The target was a VapC9 PIN-like domain-containing protein from Candidatus Woesearchaeota.

Target sequence: MAKVLLDTNFLMIPGQFKVDIFSELSRIFVNPELFTLDLNIREIEEILKQGSSREKKAAKIALALVKRKSVSIIKTKSFLNRIENPRDTDSFIVECSKDGYAVATQDQELKRRLASSVPRIVLRKKKFLALIG

Starting minibinder sequence: NEEEEEEELEKMIEFFELMFEKVMDLIKDDPDVDEEELEDFIDMLVFNFGDDVDDEDVKKFVKLLKNIYKAYKKQ

The predicted pose of the binder on its target:
Amino acid sequence: MAKVLLDTNFLMIPGQFKVDIFSELSRIFVNPELFTLDLNIREIEEILKQGSSREKKAAKIALALVKRKSVSIIKTKSFLNRIENPRDTDSFIVECSKDGYAVATQDQELKRRLASSVPRIVLRKKKFLALIG
Amino acid sequence: NEEEEEEELEKMIEFFELMFEKVMDLIKDDPDVDEEELEDFIDMLVFNFGDDVDDEDVKKFVKLLKNIYKAYKKQ
């Protein structure tokens, strides 16, 4: 059973590009378990407050999908003893990935920080998801 | 059967409640939203949340939402 960690930008995709990432994840994996960090949710909530009109629309859709698709929220406080001086949300994503998660992200810098053994899921051509490595 | 009909009705009600909530939130957050922007947003909601609801019911509800928007803009 595959575990997939979705970052903020990935959760924003359905409202930005009209791509059903959840259907795509079910095409790639059999019955994937979906996760995101509490910090990723906070980032979406900040977009609701401070973003452009387009970003706010996508954020509203993202939060509703987290509930509708039963995406589990991981409390990052549980990782504080494993990370010395975390600098950003991505530090928690990298640490969480060591526990057998595939990581769904568009962020090239985050991808470089992930171990080569961690499967990556990316959006291609603003249209479909692909599993890499 | 009655259990399947109840589940379909529940899914439809949940979808309509979500649609209404998000559309009203949009109108409150952006009073300058025009009809084209509203239609685009509604299309995104239907795309992401409407898969389990009969297409004819979705069309009727979308029409209702557009009428509510038009009434709101006349105030």

Every structure, and every verdict on whether binding rose, fell or held, was computed rather than measured.

## Round 1

The starting binder, which had no reliable placement on the target, was the first template, or best design so far. Its leucine 26 was mutated to methionine, asparagine 48 to proline and phenylalanine 49 to tyrosine. Benchmarked against the template, the variant ranked lower for predicted binding. Its placement was also uncertain, and proline may have disrupted the binder's second helix.

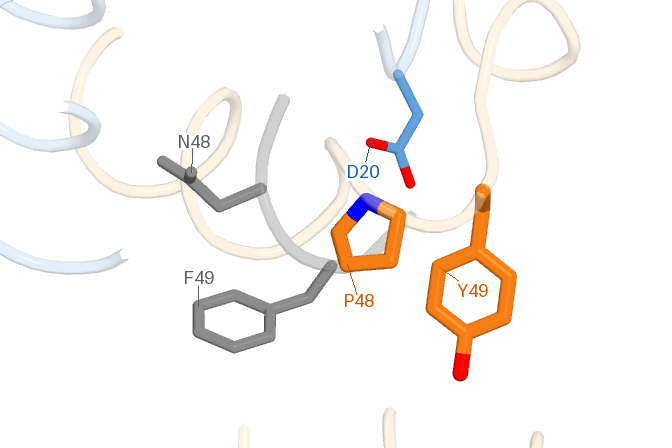
Asparagine 48 to proline and phenylalanine 49 to tyrosine near target Asp20, with the old binder overlaid on the new pose (old side chains gray, new orange, target blue). In every panel, a dashed line is a polar contact in that particular model; some don't hold up in repeat predictions, and the text doesn't count them.

## Round 2

Phenylalanine 41, in the second helix, was changed to tyrosine, and loop aspartate 52 to isoleucine. Predicted binding versus the template was weaker. No dependable contacts emerged to explain why.

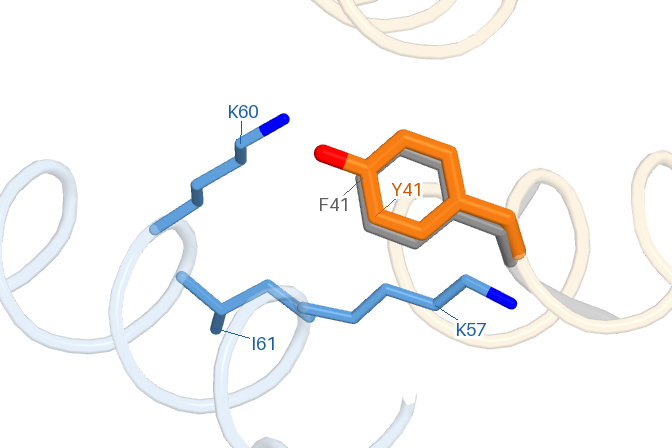
Phenylalanine 41 to tyrosine, with target Lys57, Lys60 and Ile61.

## Round 3

This round combined lysine 22 to leucine, in the first helix, with methionine 44 to tyrosine and asparagine 48 to isoleucine, in the second. Modelled binding was on par with that of the template, which was kept. The binder's position remained unresolved.

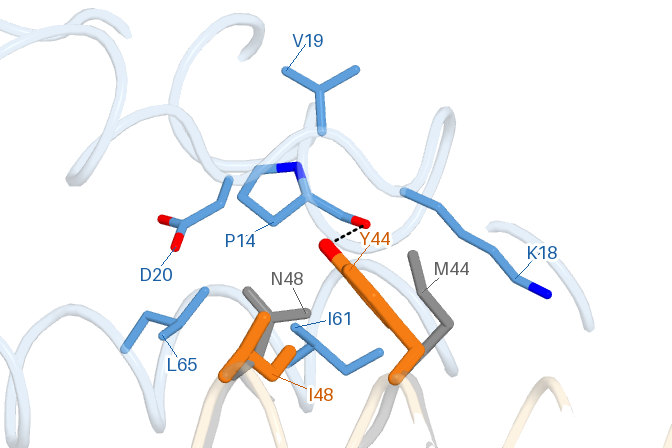
Methionine 44 to tyrosine and asparagine 48 to isoleucine, overlaid on the new pose near target Pro14, Lys18 and Ile61.

## Round 4

Phenylalanine 49 to tyrosine was tried alone. Against the template, it ranked lower for predicted binding. The added hydroxyl appeared unfavorable, though no trustworthy pose showed why.

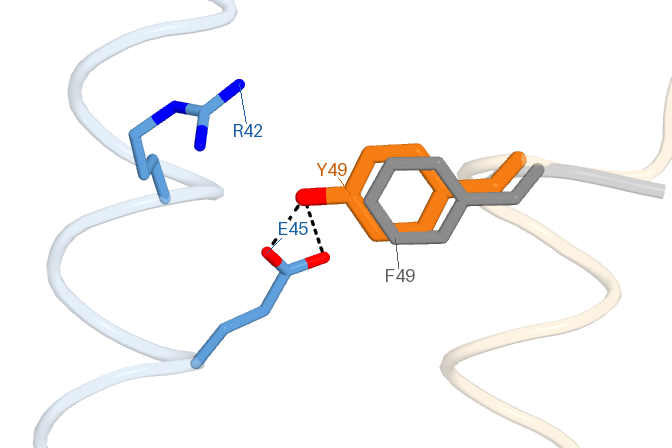
Phenylalanine 49 to tyrosine, overlaid on the new pose near target Arg42 and Glu45.

## Round 5

Phenylalanine 41 to tyrosine was next tested by itself. Computed binding was weaker than the template's. Placement stayed uncertain, leaving the preference for phenylalanine unexplained.

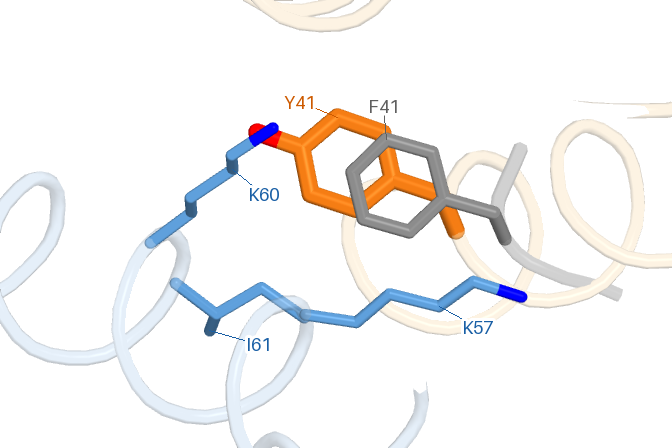
Phenylalanine 41 to tyrosine, beside target Lys57, Lys60 and Ile61.

## Round 6

Along the second helix, glutamate 37 was mutated to glutamine, phenylalanine 47 to tyrosine and asparagine 48 to aspartate. This variant's expected binding was weaker than that of the template, again without reliable contacts to interpret.

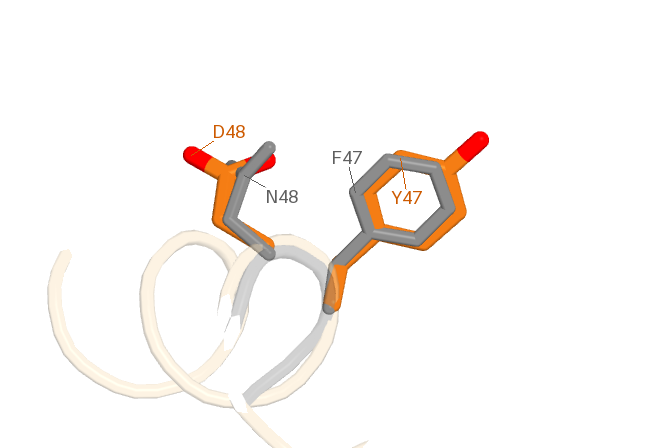
Phenylalanine 47 to tyrosine and asparagine 48 to aspartate, overlaid on the new pose with no target residue nearby.

## Round 7

Lysine 22 to leucine was tried on its own. Benchmarked against the template, it ranked far higher for predicted binding and became the new template. The binder now had a well-defined pose, with Leu22 grazing target Lys60 and Ala64. So light a contact suggested that the gain came largely from removing a positive charge near Lys60. The accompanying mutations in round 3 had apparently masked this benefit.

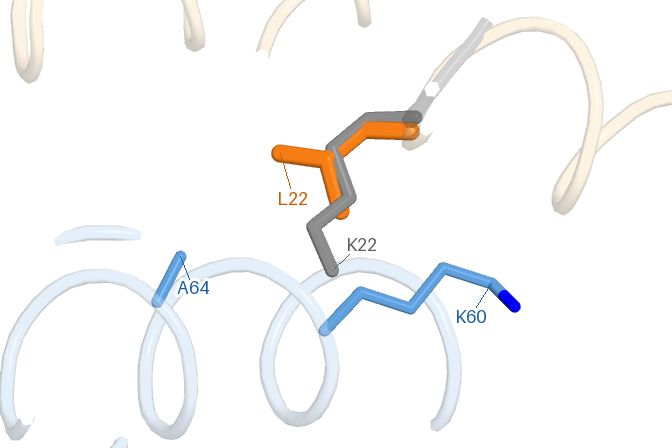
Lysine 22 to leucine, with target Lys60 and Ala64.

## Round 8

Glutamate 14 was changed to lysine, glutamate 37 to arginine and phenylalanine 47 to histidine. Glu14 had made no lasting contact, Glu37 had brushed target Lys57, and Phe47 had rested against target Lys18, Val19 and Asp20. Predicted binding versus the template was far weaker, and the defined pose was lost. Added positive charge facing a lysine-rich surface, a more polar ring at 47, or both could have been responsible.

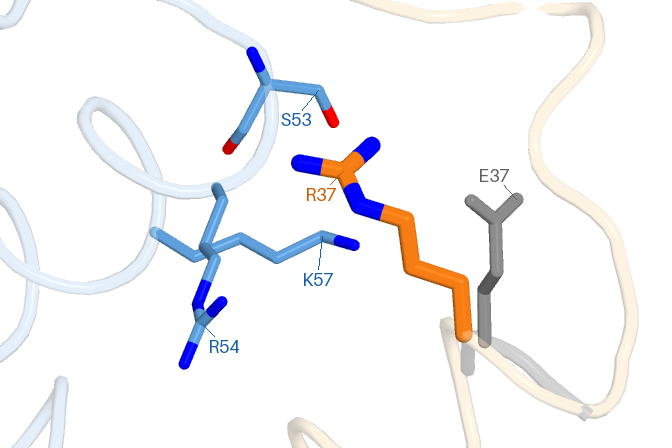
Glutamate 37 to arginine, overlaid on the earlier pose near target Ser53, Arg54 and Lys57.

## Round 9

Aspartate 25, which formed a salt bridge from the first helix to target Lys60, was mutated to proline, and loop aspartate 30, which grazed target Ser53, to serine. Modelled binding was far weaker than that of the template. Neither new residue held a contact, and binder Asp29 lost its salt bridge to Lys60. Proline may have distorted the helix, and losing negative charge probably added to the cost.

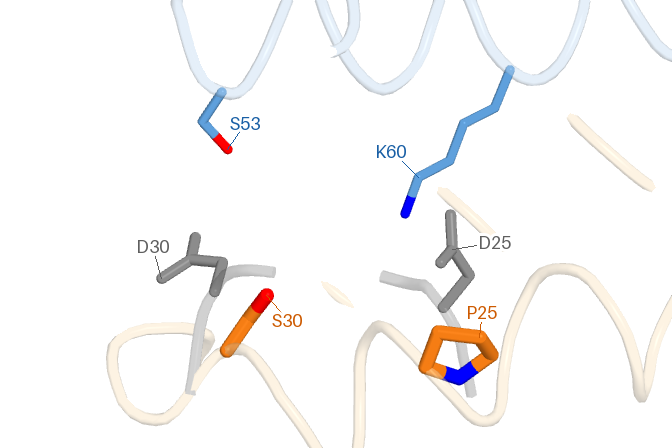
Aspartate 25 to proline and aspartate 30 to serine, with target Ser53 and Lys60.

## Round 10

Aspartate 25, the partner of target Lys60, was changed to serine, and asparagine 48, which lay against target Ile61 and Leu65, to glutamine. The variant ranked above the template for predicted binding, and both mutations were carried forward. Ser25 packed against Lys60 and hydrogen-bonded to it. Gln48 contacted target Pro14 and Leu65 and hydrogen-bonded to the backbone of Pro14 and Val19. Glutamine's extra methylene plausibly brought its amide within reach, although neither mutation was tested alone.

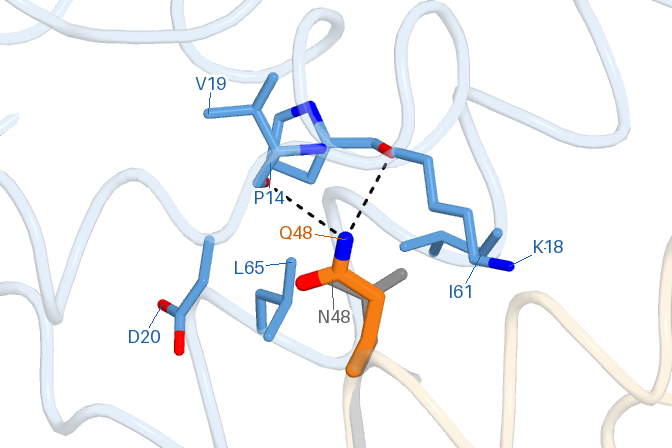
Asparagine 48 to glutamine, with target Pro14, Val19, Ile61 and Leu65.

## Round 11

Leucine 26, packed against target Lys57, was mutated to threonine. Predicted binding versus the template was equivalent, so the template stayed. Thr26 kept that packing and binder Asp29 gained contact with target Lys56, suggesting that position 26 did not need leucine's bulk.

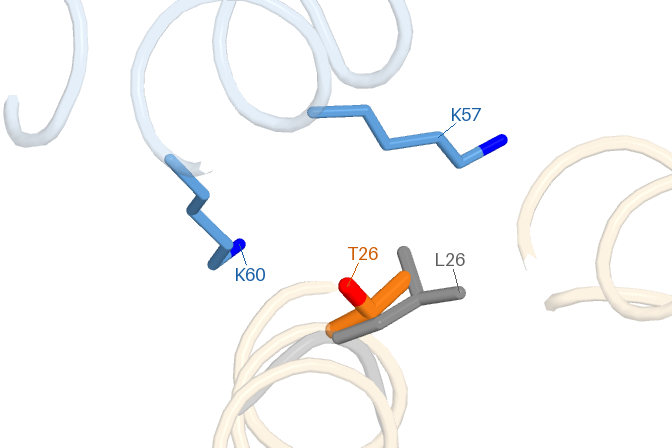
Leucine 26 to threonine, with target Lys57 and Lys60.

## Round 12

Phenylalanine 47, whose ring covered the target loop of Lys18, Val19 and Asp20, was changed to valine. Computed binding was far weaker than that of the template. Val47 only skimmed Asp20, while binder Gln48 lost its hydrogen bond to target Pro14 and binder Phe49 left target Ile61. Valine was probably too short to cover the loop and keep its neighbors seated.

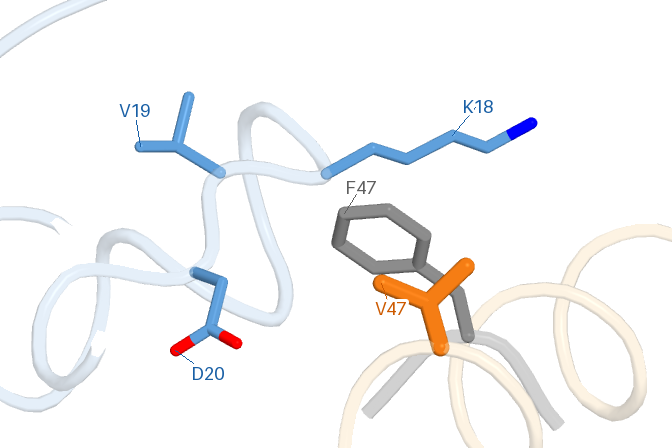
Phenylalanine 47 to valine, with target Lys18, Val19 and Asp20.

## Round 13

Serine 25 was mutated to asparagine, leucine 26 to tyrosine and aspartate 30 to arginine. They had contacted target Lys60, Lys57 and, lightly, Ser53, respectively. Against the template, the variant ranked far lower for predicted binding. Tyr26 still met Lys57 and Arg30 hydrogen-bonded to Ser53, but Asn25 hardly reached Lys60, and binder Met44 came off target Ile61. Larger side chains may have shifted the binder, or nearby target lysines may have repelled the arginine.

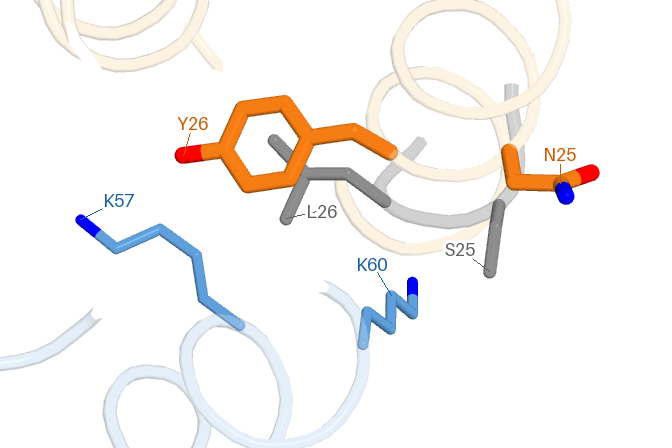
Leucine 26 to tyrosine and serine 25 to asparagine, with target Lys57 and Lys60.

## Round 14

Leucine 26 to threonine was combined with valine 33 to leucine, in the loop, and isoleucine 42 to methionine, in the second helix. Of these, only Leu26 had steadily touched the target, at Lys57. Predicted binding versus the template was stronger, and all three mutations were kept.

Thr26 retained Lys57 and added a hydrogen bond to target Lys60, Leu33 brushed Lys57, and Met42 made no lasting contact. Binder Leu18, Asp29 and Asp30 settled against target Ala64, Lys56 and Ser53, respectively, and binder Asp51 no longer sat near the like charge of target Asp20. Since threonine alone had been neutral, one or both companions probably helped adjust the fit.

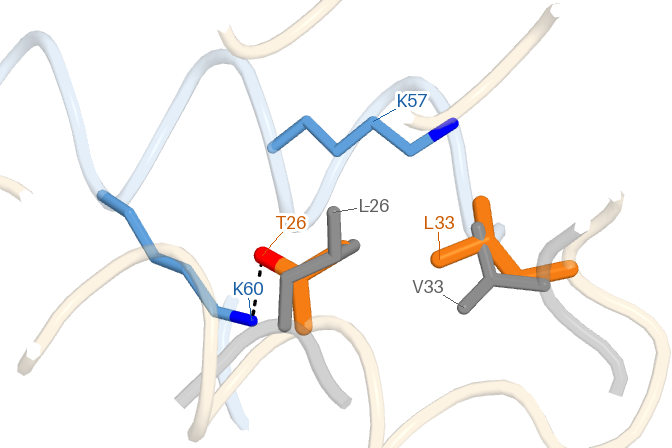
Leucine 26 to threonine and valine 33 to leucine, with target Lys57 and Lys60.

## Round 15

Methionine 44, nestled among target Gly15, Lys18 and Ile61, was changed to phenylalanine. Expected binding was far weaker than that of the template, and the binder could no longer be placed reliably. A rigid ring probably could not fit where flexible methionine had.

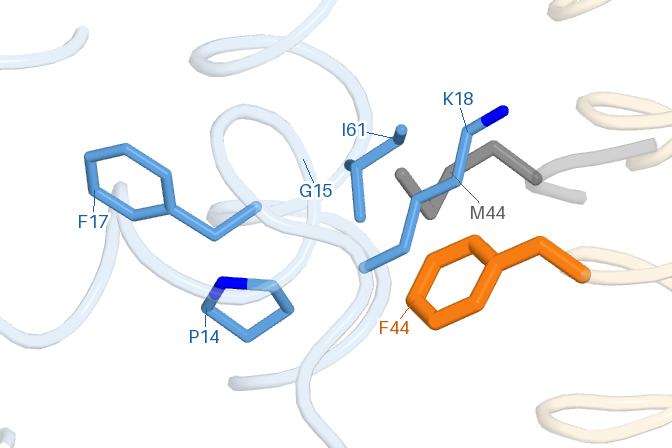
Methionine 44 to phenylalanine, with target Gly15, Lys18 and Ile61.

## Round 16

Glutamate 5, early in the first helix, was mutated to proline, and loop aspartate 34 to threonine. Neither had steadily touched the target. The variant ranked about equally with the template for predicted binding and was not adopted. Both positions stayed off the interface, which likely explained the tolerance, although binder Met44 lost contact with target Gly15.

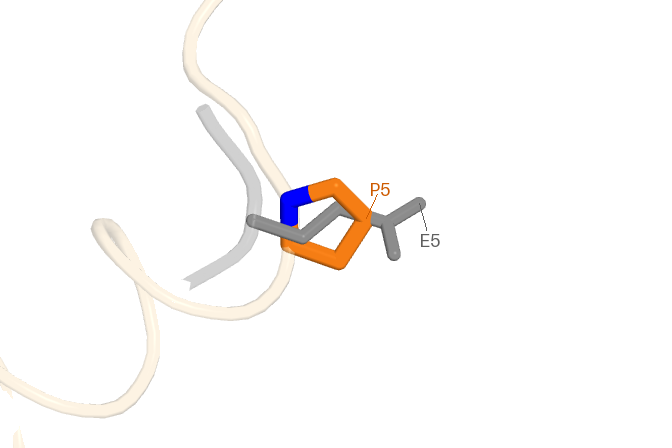
Glutamate 5 to proline, with no target residue nearby.

## Round 17

Leucine 18 was changed to aspartate, leucine 33 to tyrosine and phenylalanine 41 to glutamate. Leu18 had rested on target Ala64, Leu33 had grazed target Lys57, and Phe41 had lain across target Lys57 and Ile61. Predicted binding versus the template was far weaker, and the pose became uncertain. Burying carboxylates against nonpolar surface probably outweighed any attraction to the target's lysines, though no mutation was isolated.

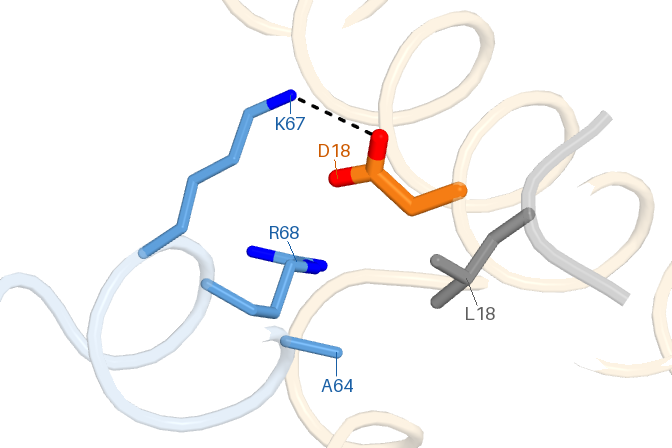
Leucine 18 to aspartate, with target Ala64, Lys67 and Arg68.

## What the predictions favored

The best design came from round 14, with predicted binding far stronger than at the start.

Final sequence: NEEEEEEELEKMIEFFELMFELVMSTIKDDPDLDEEELEDFMDMLVFQFGDDVDDEDVKKFVKLLKNIYKAYKKQ

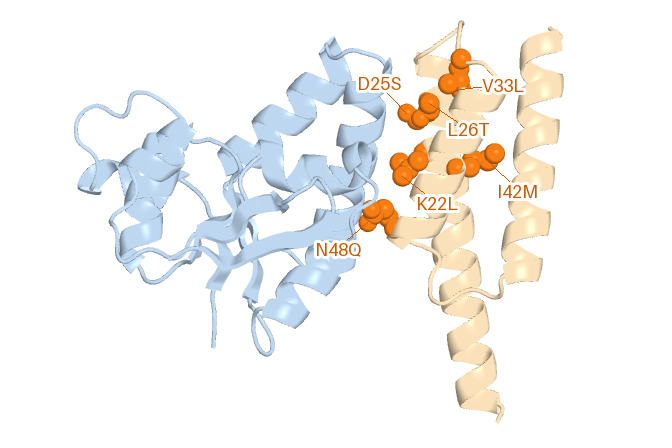
The final complex, with the target pale blue, the binder pale orange and mutated side chains as orange spheres.

The predictions favored a nonpolar core on the target helix around Ile61, Ala64 and Leu65, supplied by binder Leu18, Phe41, Met44, Leu45 and Phe49. They preferred flexible methionine at 44 and phenylalanine at 47, over the target's Lys18 to Asp20 loop. Alongside, binder Gln48 offered an amide to the target backbone, and binder Asp43 paired with Lys18.

Facing target Ser53, Lys56, Lys57 and Lys60, the favored binder had leucine instead of lysine at 22, small hydroxyl side chains at 25 and 26, and aspartates at 29 and 30.

Single mutations argued against valine at 47, phenylalanine at 44 and, in the starting design, tyrosine at 41 or 49. Combined mutations argued less directly against prolines in the helices at the interface, charges in the nonpolar core and positive residues facing the target's lysines.